Designing a minibinder against SdhE

SdhE is a small assembly factor that helps attach the FAD cofactor to succinate dehydrogenase. Our target is an SdhE sequence from Alphaproteobacteria, possibly one domain of the full protein. The site is mostly helical, with a hydrophobic patch bordered by polar and charged side chains.

Target sequence: MENYLNKLKYRSWHRGTKEADLFLGNFFDNNFSKMTKVQLKNYEKFLIEINDSELIYIIKKEKSWPESLPKDIIRLIEEYISSEDSRRKF

Starting design, a 68-residue minibinder: SKEQEALQEELPRLAEEANRVGAMKKAFLLFIKIRMLVKGGTPKELKKAKKELKKLRKYVDKKKKELQ

Co-folded model of the target and the binder:
Amino acid sequence: MENYLNKLKYRSWHRGTKEADLFLGNFFDNNFSKMTKVQLKNYEKFLIEINDSELIYIIKKEKSWPESLPKDIIRLIEEYISSEDSRRKF
Amino acid sequence: SKEQEALQEELPRLAEEANRVGAMKKAFLLFIKIRMLVKGGTPKELKKAKKELKKLRKYVDKKKKELQ
């Protein structure tokens, strides 16, 4: 489990663009501790399948989530976005 | 159990706080250890999880003060 969580953390922070790194890296760091084993496996699938450019459009509400992505992870990401909006920094 | 549930609620909140103050890089392995103990859920594991979580909170609070 420890090595798997390290792998997911590394992949979350090393997407190759600053925007994707910051979004996915911070999402994982904030949320991994409450994720079940099934959710962690589905998050790995999400990281493999998501297109990073598409992700940025989706979180800006300019595009819909692809139906192939794990819905439990989508819900968790949407909850995270909603929580960050209510904490609004500016 | 009530104790396990309380720890399951507290741990993600502390992880958010740790990330905001830049503590997650050094604290991540301790978060993993505590997560495993809380999910294990035996009285011994929960007692150890509480102890380790207390140490982690002290570290996060120290980092928070360094940023002020």

The binder approaches with two helices. Helix 1 lies along the target's Asn26, Asn30, Ser33 and Lys34, while helix 2 covers the target's Leu5, Phe28 and Phe32. Each mutant is made from and compared with the parent, meaning the best design so far. All structures and outcomes here are computed, not measured.

With Lys39Leu, in helix 2, predicted binding stays put. The lysine only grazes the target's Met35, and the leucine makes no lasting contact, so a hydrophobic side chain seems to have little to work with here. The parent keeps Lys39.

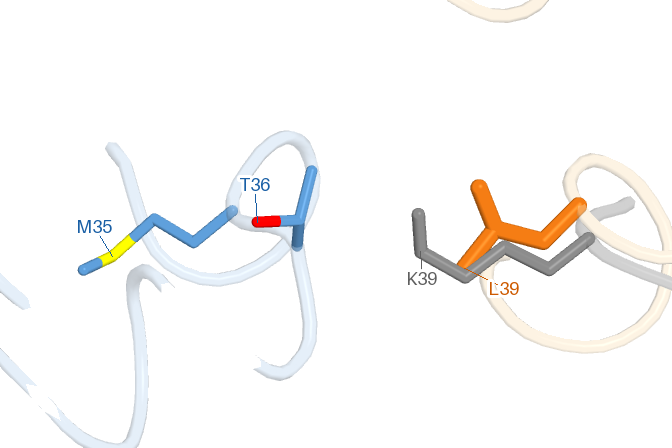
Lys39Leu near target Met35 and Thr36, with the old side chain in gray, the new one in orange and target residues in blue. Only one of the repeated predictions is pictured each time, with dashes for its possible hydrogen bonds; the discussion ignores those that don't recur across predictions.

If I had to sum up the prediction for Asn19Ile in a word, it'd be worse. From helix 1, Asn19 hydrogen-bonds to the target's Asn26 and Asn30. An isoleucine side chain cannot make those bonds, which may be why the mutant has no reliable placement on the target. Asn19 stays.

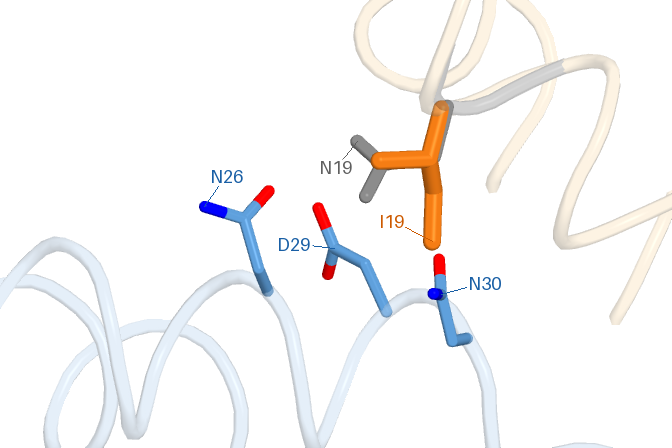
Asn19Ile overlaid on the parent's pose, with target Asn26, Asp29 and Asn30.

With Phe28Ala and Phe31Lys together in helix 2, modelled binding is weaker than the parent's. The binder's Phe28 nestles among target Leu5, Asn6, Lys9, Phe28 and Phe32, and its Phe31 also leans on target Phe32. Without the two rings, the binding arrangement becomes uncertain. Lost hydrophobic packing is a likely cause, though this mutant cannot separate the two substitutions. Neither is kept.

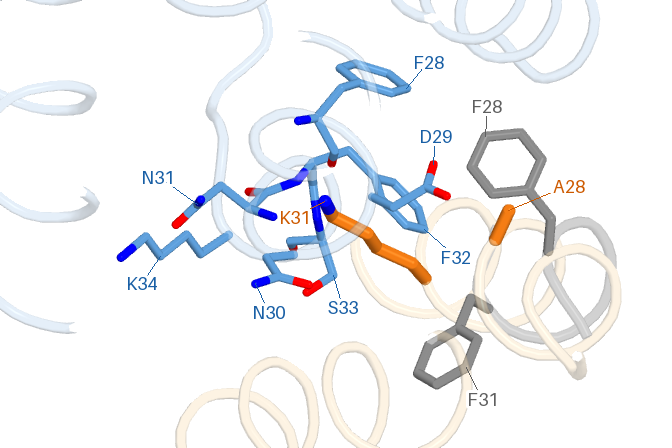
Phe28Ala and Phe31Lys overlaid on the parent's pose, with the target stretch from Phe28 to Lys34.

The Pro12Lys mutant's affinity is estimated to be lower than the parent's. Pro12, in helix 1, rests against the target's Lys34, so the substitution could bring two positive charges together. The mutant's position is too uncertain to confirm that, and the proline remains.

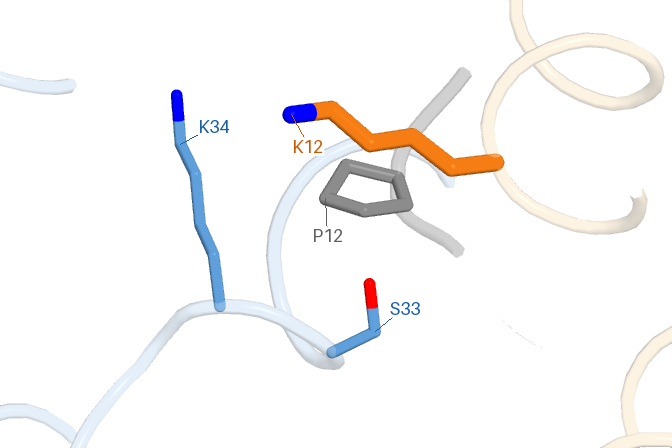
Pro12Lys beside target Ser33 and Lys34.

For Leu29Lys, the model reports improved binding. The leucine, in helix 2, lies against the target's Glu2, whereas the lysine only brushes it. Closer packing therefore doesn't explain the gain, but a positive charge plausibly suits this acidic neighbor. This mutant becomes the parent.

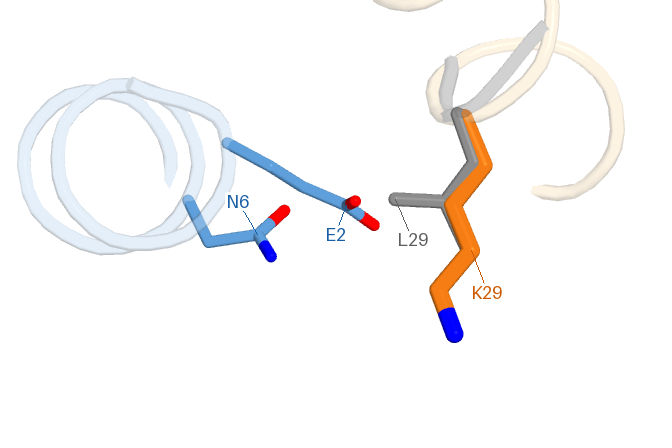
Leu29Lys beside target Glu2 and Asn6.

With Phe28Ile in place, the binder is predicted to fall far short of the parent. The ring that spans the target's Leu5, Phe28 and Phe32 is gone, and no convincing bound arrangement emerges. Isoleucine is hydrophobic too, so the patch probably needs the reach and flat shape of phenylalanine. The substitution is dropped.

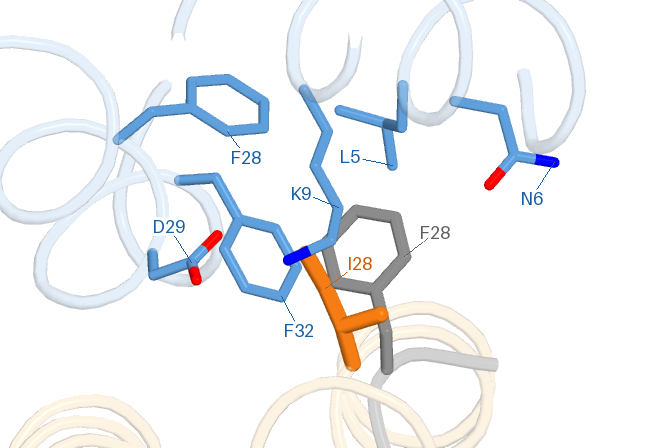
Phe28Ile overlaid on the parent's pose, with target Leu5, Asn6, Lys9, Phe28 and Phe32.

What happens with Arg35Lys is that computed binding goes up. The arginine, in helix 2, touches target Ser33 and hydrogen-bonds to the backbone of target Met35. Lysine keeps both interactions and adds a hydrogen bond to the Ser33 backbone, perhaps because its compact charged tip fits better there. The binder's Met36 also comes to rest on target Met1. Lys35 is carried forward.

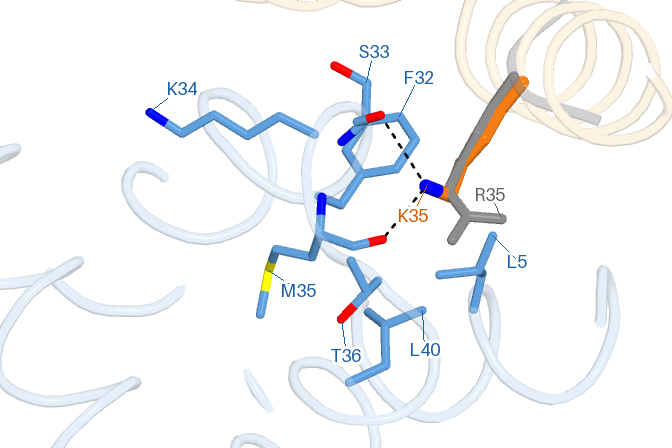
Arg35Lys with target Ser33, Met35 and their neighbors.

Summed up briefly, the prediction for Asn19Pro is far worse. Proline cannot replace the hydrogen bonds to target Asn26 and Asn30, and it may also distort helix 1. The mutant cannot be placed with confidence, and the parent stands.

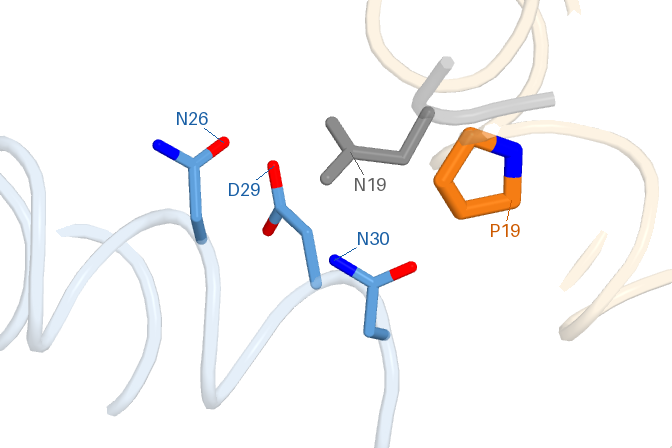
Asn19Pro beside target Asn26, Asp29 and Asn30.

With Ala15His in place, binding is expected to be much weaker than the parent's. Ala15, in helix 1, lightly touches the target's Asp29, Asn30 and Ser33. The histidine mutant has no well-defined fit, which suggests there is room for a methyl group but not a ring. Alanine is retained.

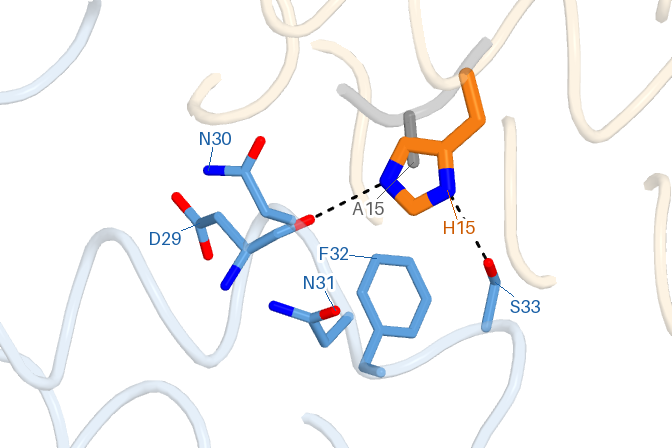
Ala15His with the target stretch from Asp29 to Ser33.

The affinity of the double mutant Leu11Phe and Met24Arg is estimated to be far below the parent's. Leu11 in helix 1 contacts target Ser33, and Met24 in helix 2 lies across target Asp29 and Phe32. Neither replacement can be located reliably. Extra bulk at 11, a charge at 24 or both could be responsible, and the pair is discarded.

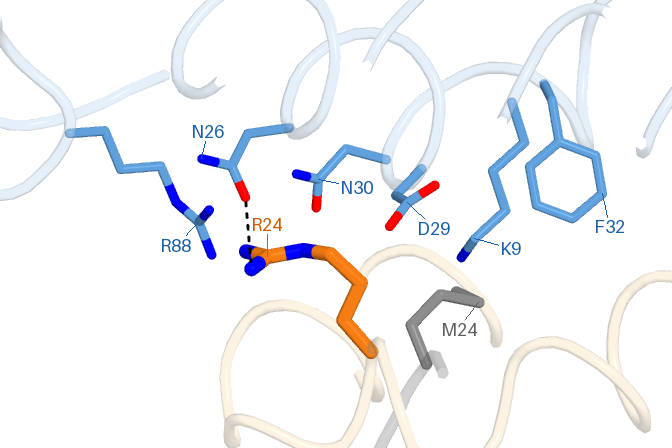
Met24Arg with target residues including Lys9, Asp29 and Phe32.

For Glu16Arg combined with Lys39Glu, the model returns improved binding. In helix 1, Glu16 sits near the like-charged target Glu84. Arg16 packs against target Asn30, although it meets a like charge of its own in target Arg87. At binder position 39, a glancing contact with target Lys37 gives way to one with target Met35. The binder's Asn19 also loses its hydrogen bond to Asn30. A better overall charge match may outweigh that loss, but this mutant alone cannot say which substitution helps. Both enter the parent.

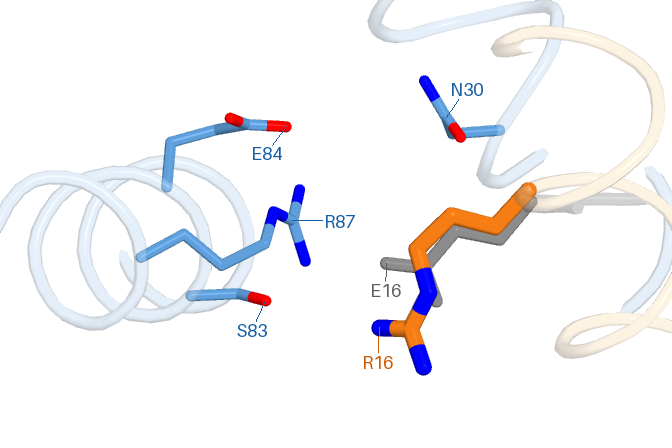
Glu16Arg with target Asn30, Ser83, Glu84 and Arg87.

My short summary of the prediction for Asn19Leu is much worse. Leucine makes contact with target Asp29 and Asn30, but the hydrogen bond to target Asn26 disappears, as does the binder's Arg16 contact with Asn30. Isoleucine, proline and leucine all lack asparagine's amide, which points to that polar group as the valuable feature. The parent is unchanged.

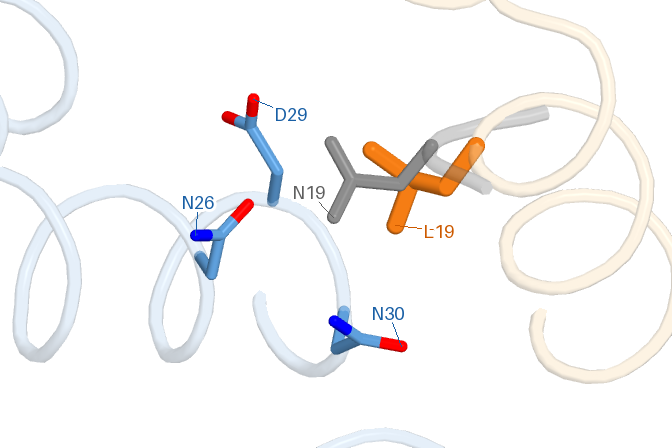
Asn19Leu beside target Asn26, Asp29 and Asn30.

With Met24Leu in place, modelled binding is far weaker than the parent's. The contacts don't explain it: leucine touches target Asp29 and Phe32 just as methionine does, and the binder's Asn19 even regains its bond to target Asn30. A flexible, unbranched, nonpolar side chain may simply fit better. Met24 stays.

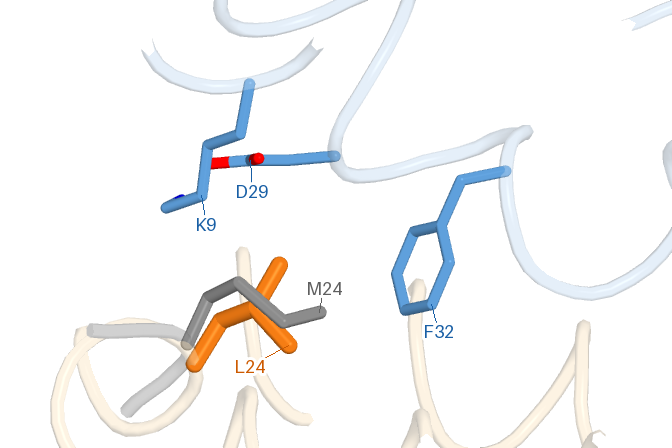
Met24Leu beside target Lys9, Asp29 and Phe32.

When Arg16Glu restores the original residue, predicted binding holds about level. Both side chains lie against target Asn30, and each has a like charge nearby on the target, Arg87 for arginine and Glu84 for glutamate. The binder's Asn19 recovers its bond to Asn30. Because this mutant retains Glu39, it suggests that Lys39Glu supplies much of the earlier pair's gain, perhaps through longer-range electrostatics. The parent keeps Arg16.

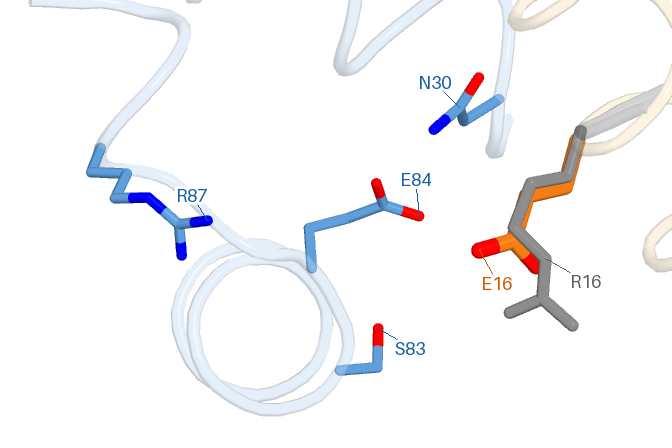
Arg16Glu with target Asn30, Ser83, Glu84 and Arg87.

For Phe31Ala, the model shows essentially unaltered binding. Even alanine reaches target Phe32. Meanwhile, the binder's Asn19 bonds to target Asn30 again, and its Lys35 picks up contact with target Leu5. The ring at 31 looks dispensable, but with no clear gain the substitution is not adopted.

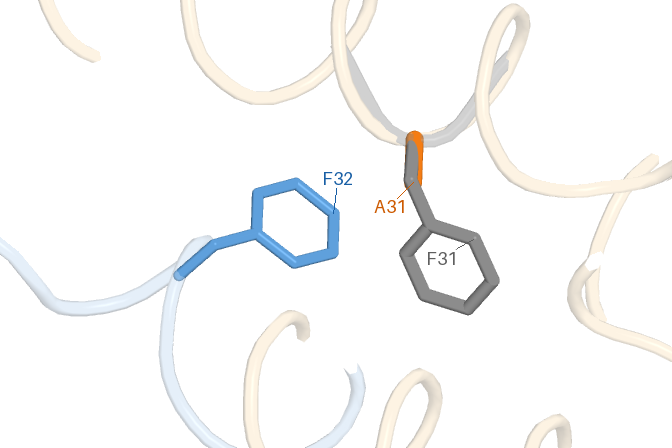
Phe31Ala beside target Phe32.

With Phe31Ile in place, the design is predicted to outbind the parent. Old and new side chains both sit against target Phe32, so the contacts alone don't account for the difference. Isoleucine may fill the space more fully than alanine and more comfortably than phenylalanine. It is kept.

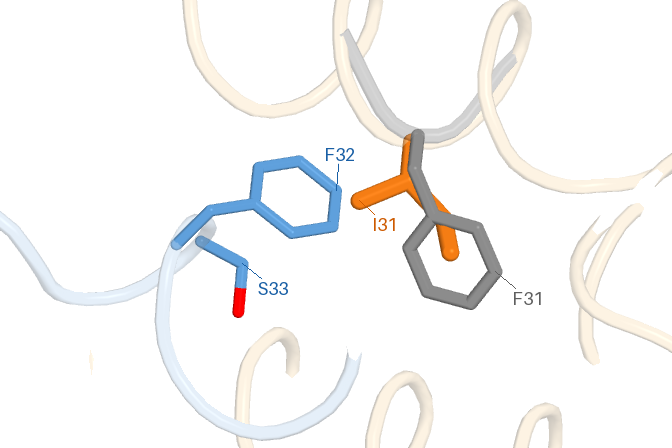
Phe31Ile beside target Phe32 and Ser33.

That mutant is the best design overall and is predicted to bind far better than the start. It carries Glu16Arg, Leu29Lys, Phe31Ile, Arg35Lys and Lys39Glu. Its interface is modelled with confidence, and in it Arg16 forms a salt bridge with target Asp85.

Final sequence: SKEQEALQEELPRLAREANRVGAMKKAFKLIIKIKMLVEGGTPKELKKAKKELKKLRKYVDKKKKELQ

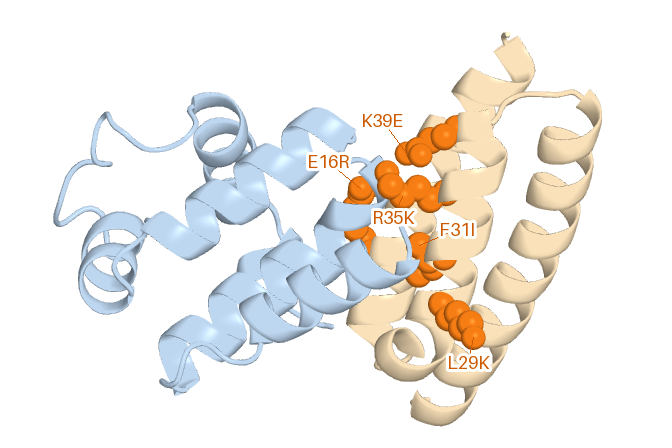
The final complex, with the target in pale blue, the binder in pale orange and side chains that differ from the start as orange spheres.

Against this target, the predictions favor a hydrophobic center on the binder's helix 2. That means an aromatic Phe28 in the patch formed by target Leu5, Phe28 and Phe32, supported by methionine at 24 and a medium-sized isoleucine at 31. Around that center, they favor lysine at 29 near target Glu2, lysine at 35 to bond with the backbone of target Ser33 and Met35, and probably glutamate at 39. On helix 1, they favor Asn19 for its hydrogen bond to target Asn26, a small residue at 15 and proline over lysine at 12, while position 16 accepts either arginine or glutamate. They argue against removing the binder's ring at 28, trading its amide at 19 for a nonpolar group, crowding position 15, or assuming that leucine can stand in for Met24.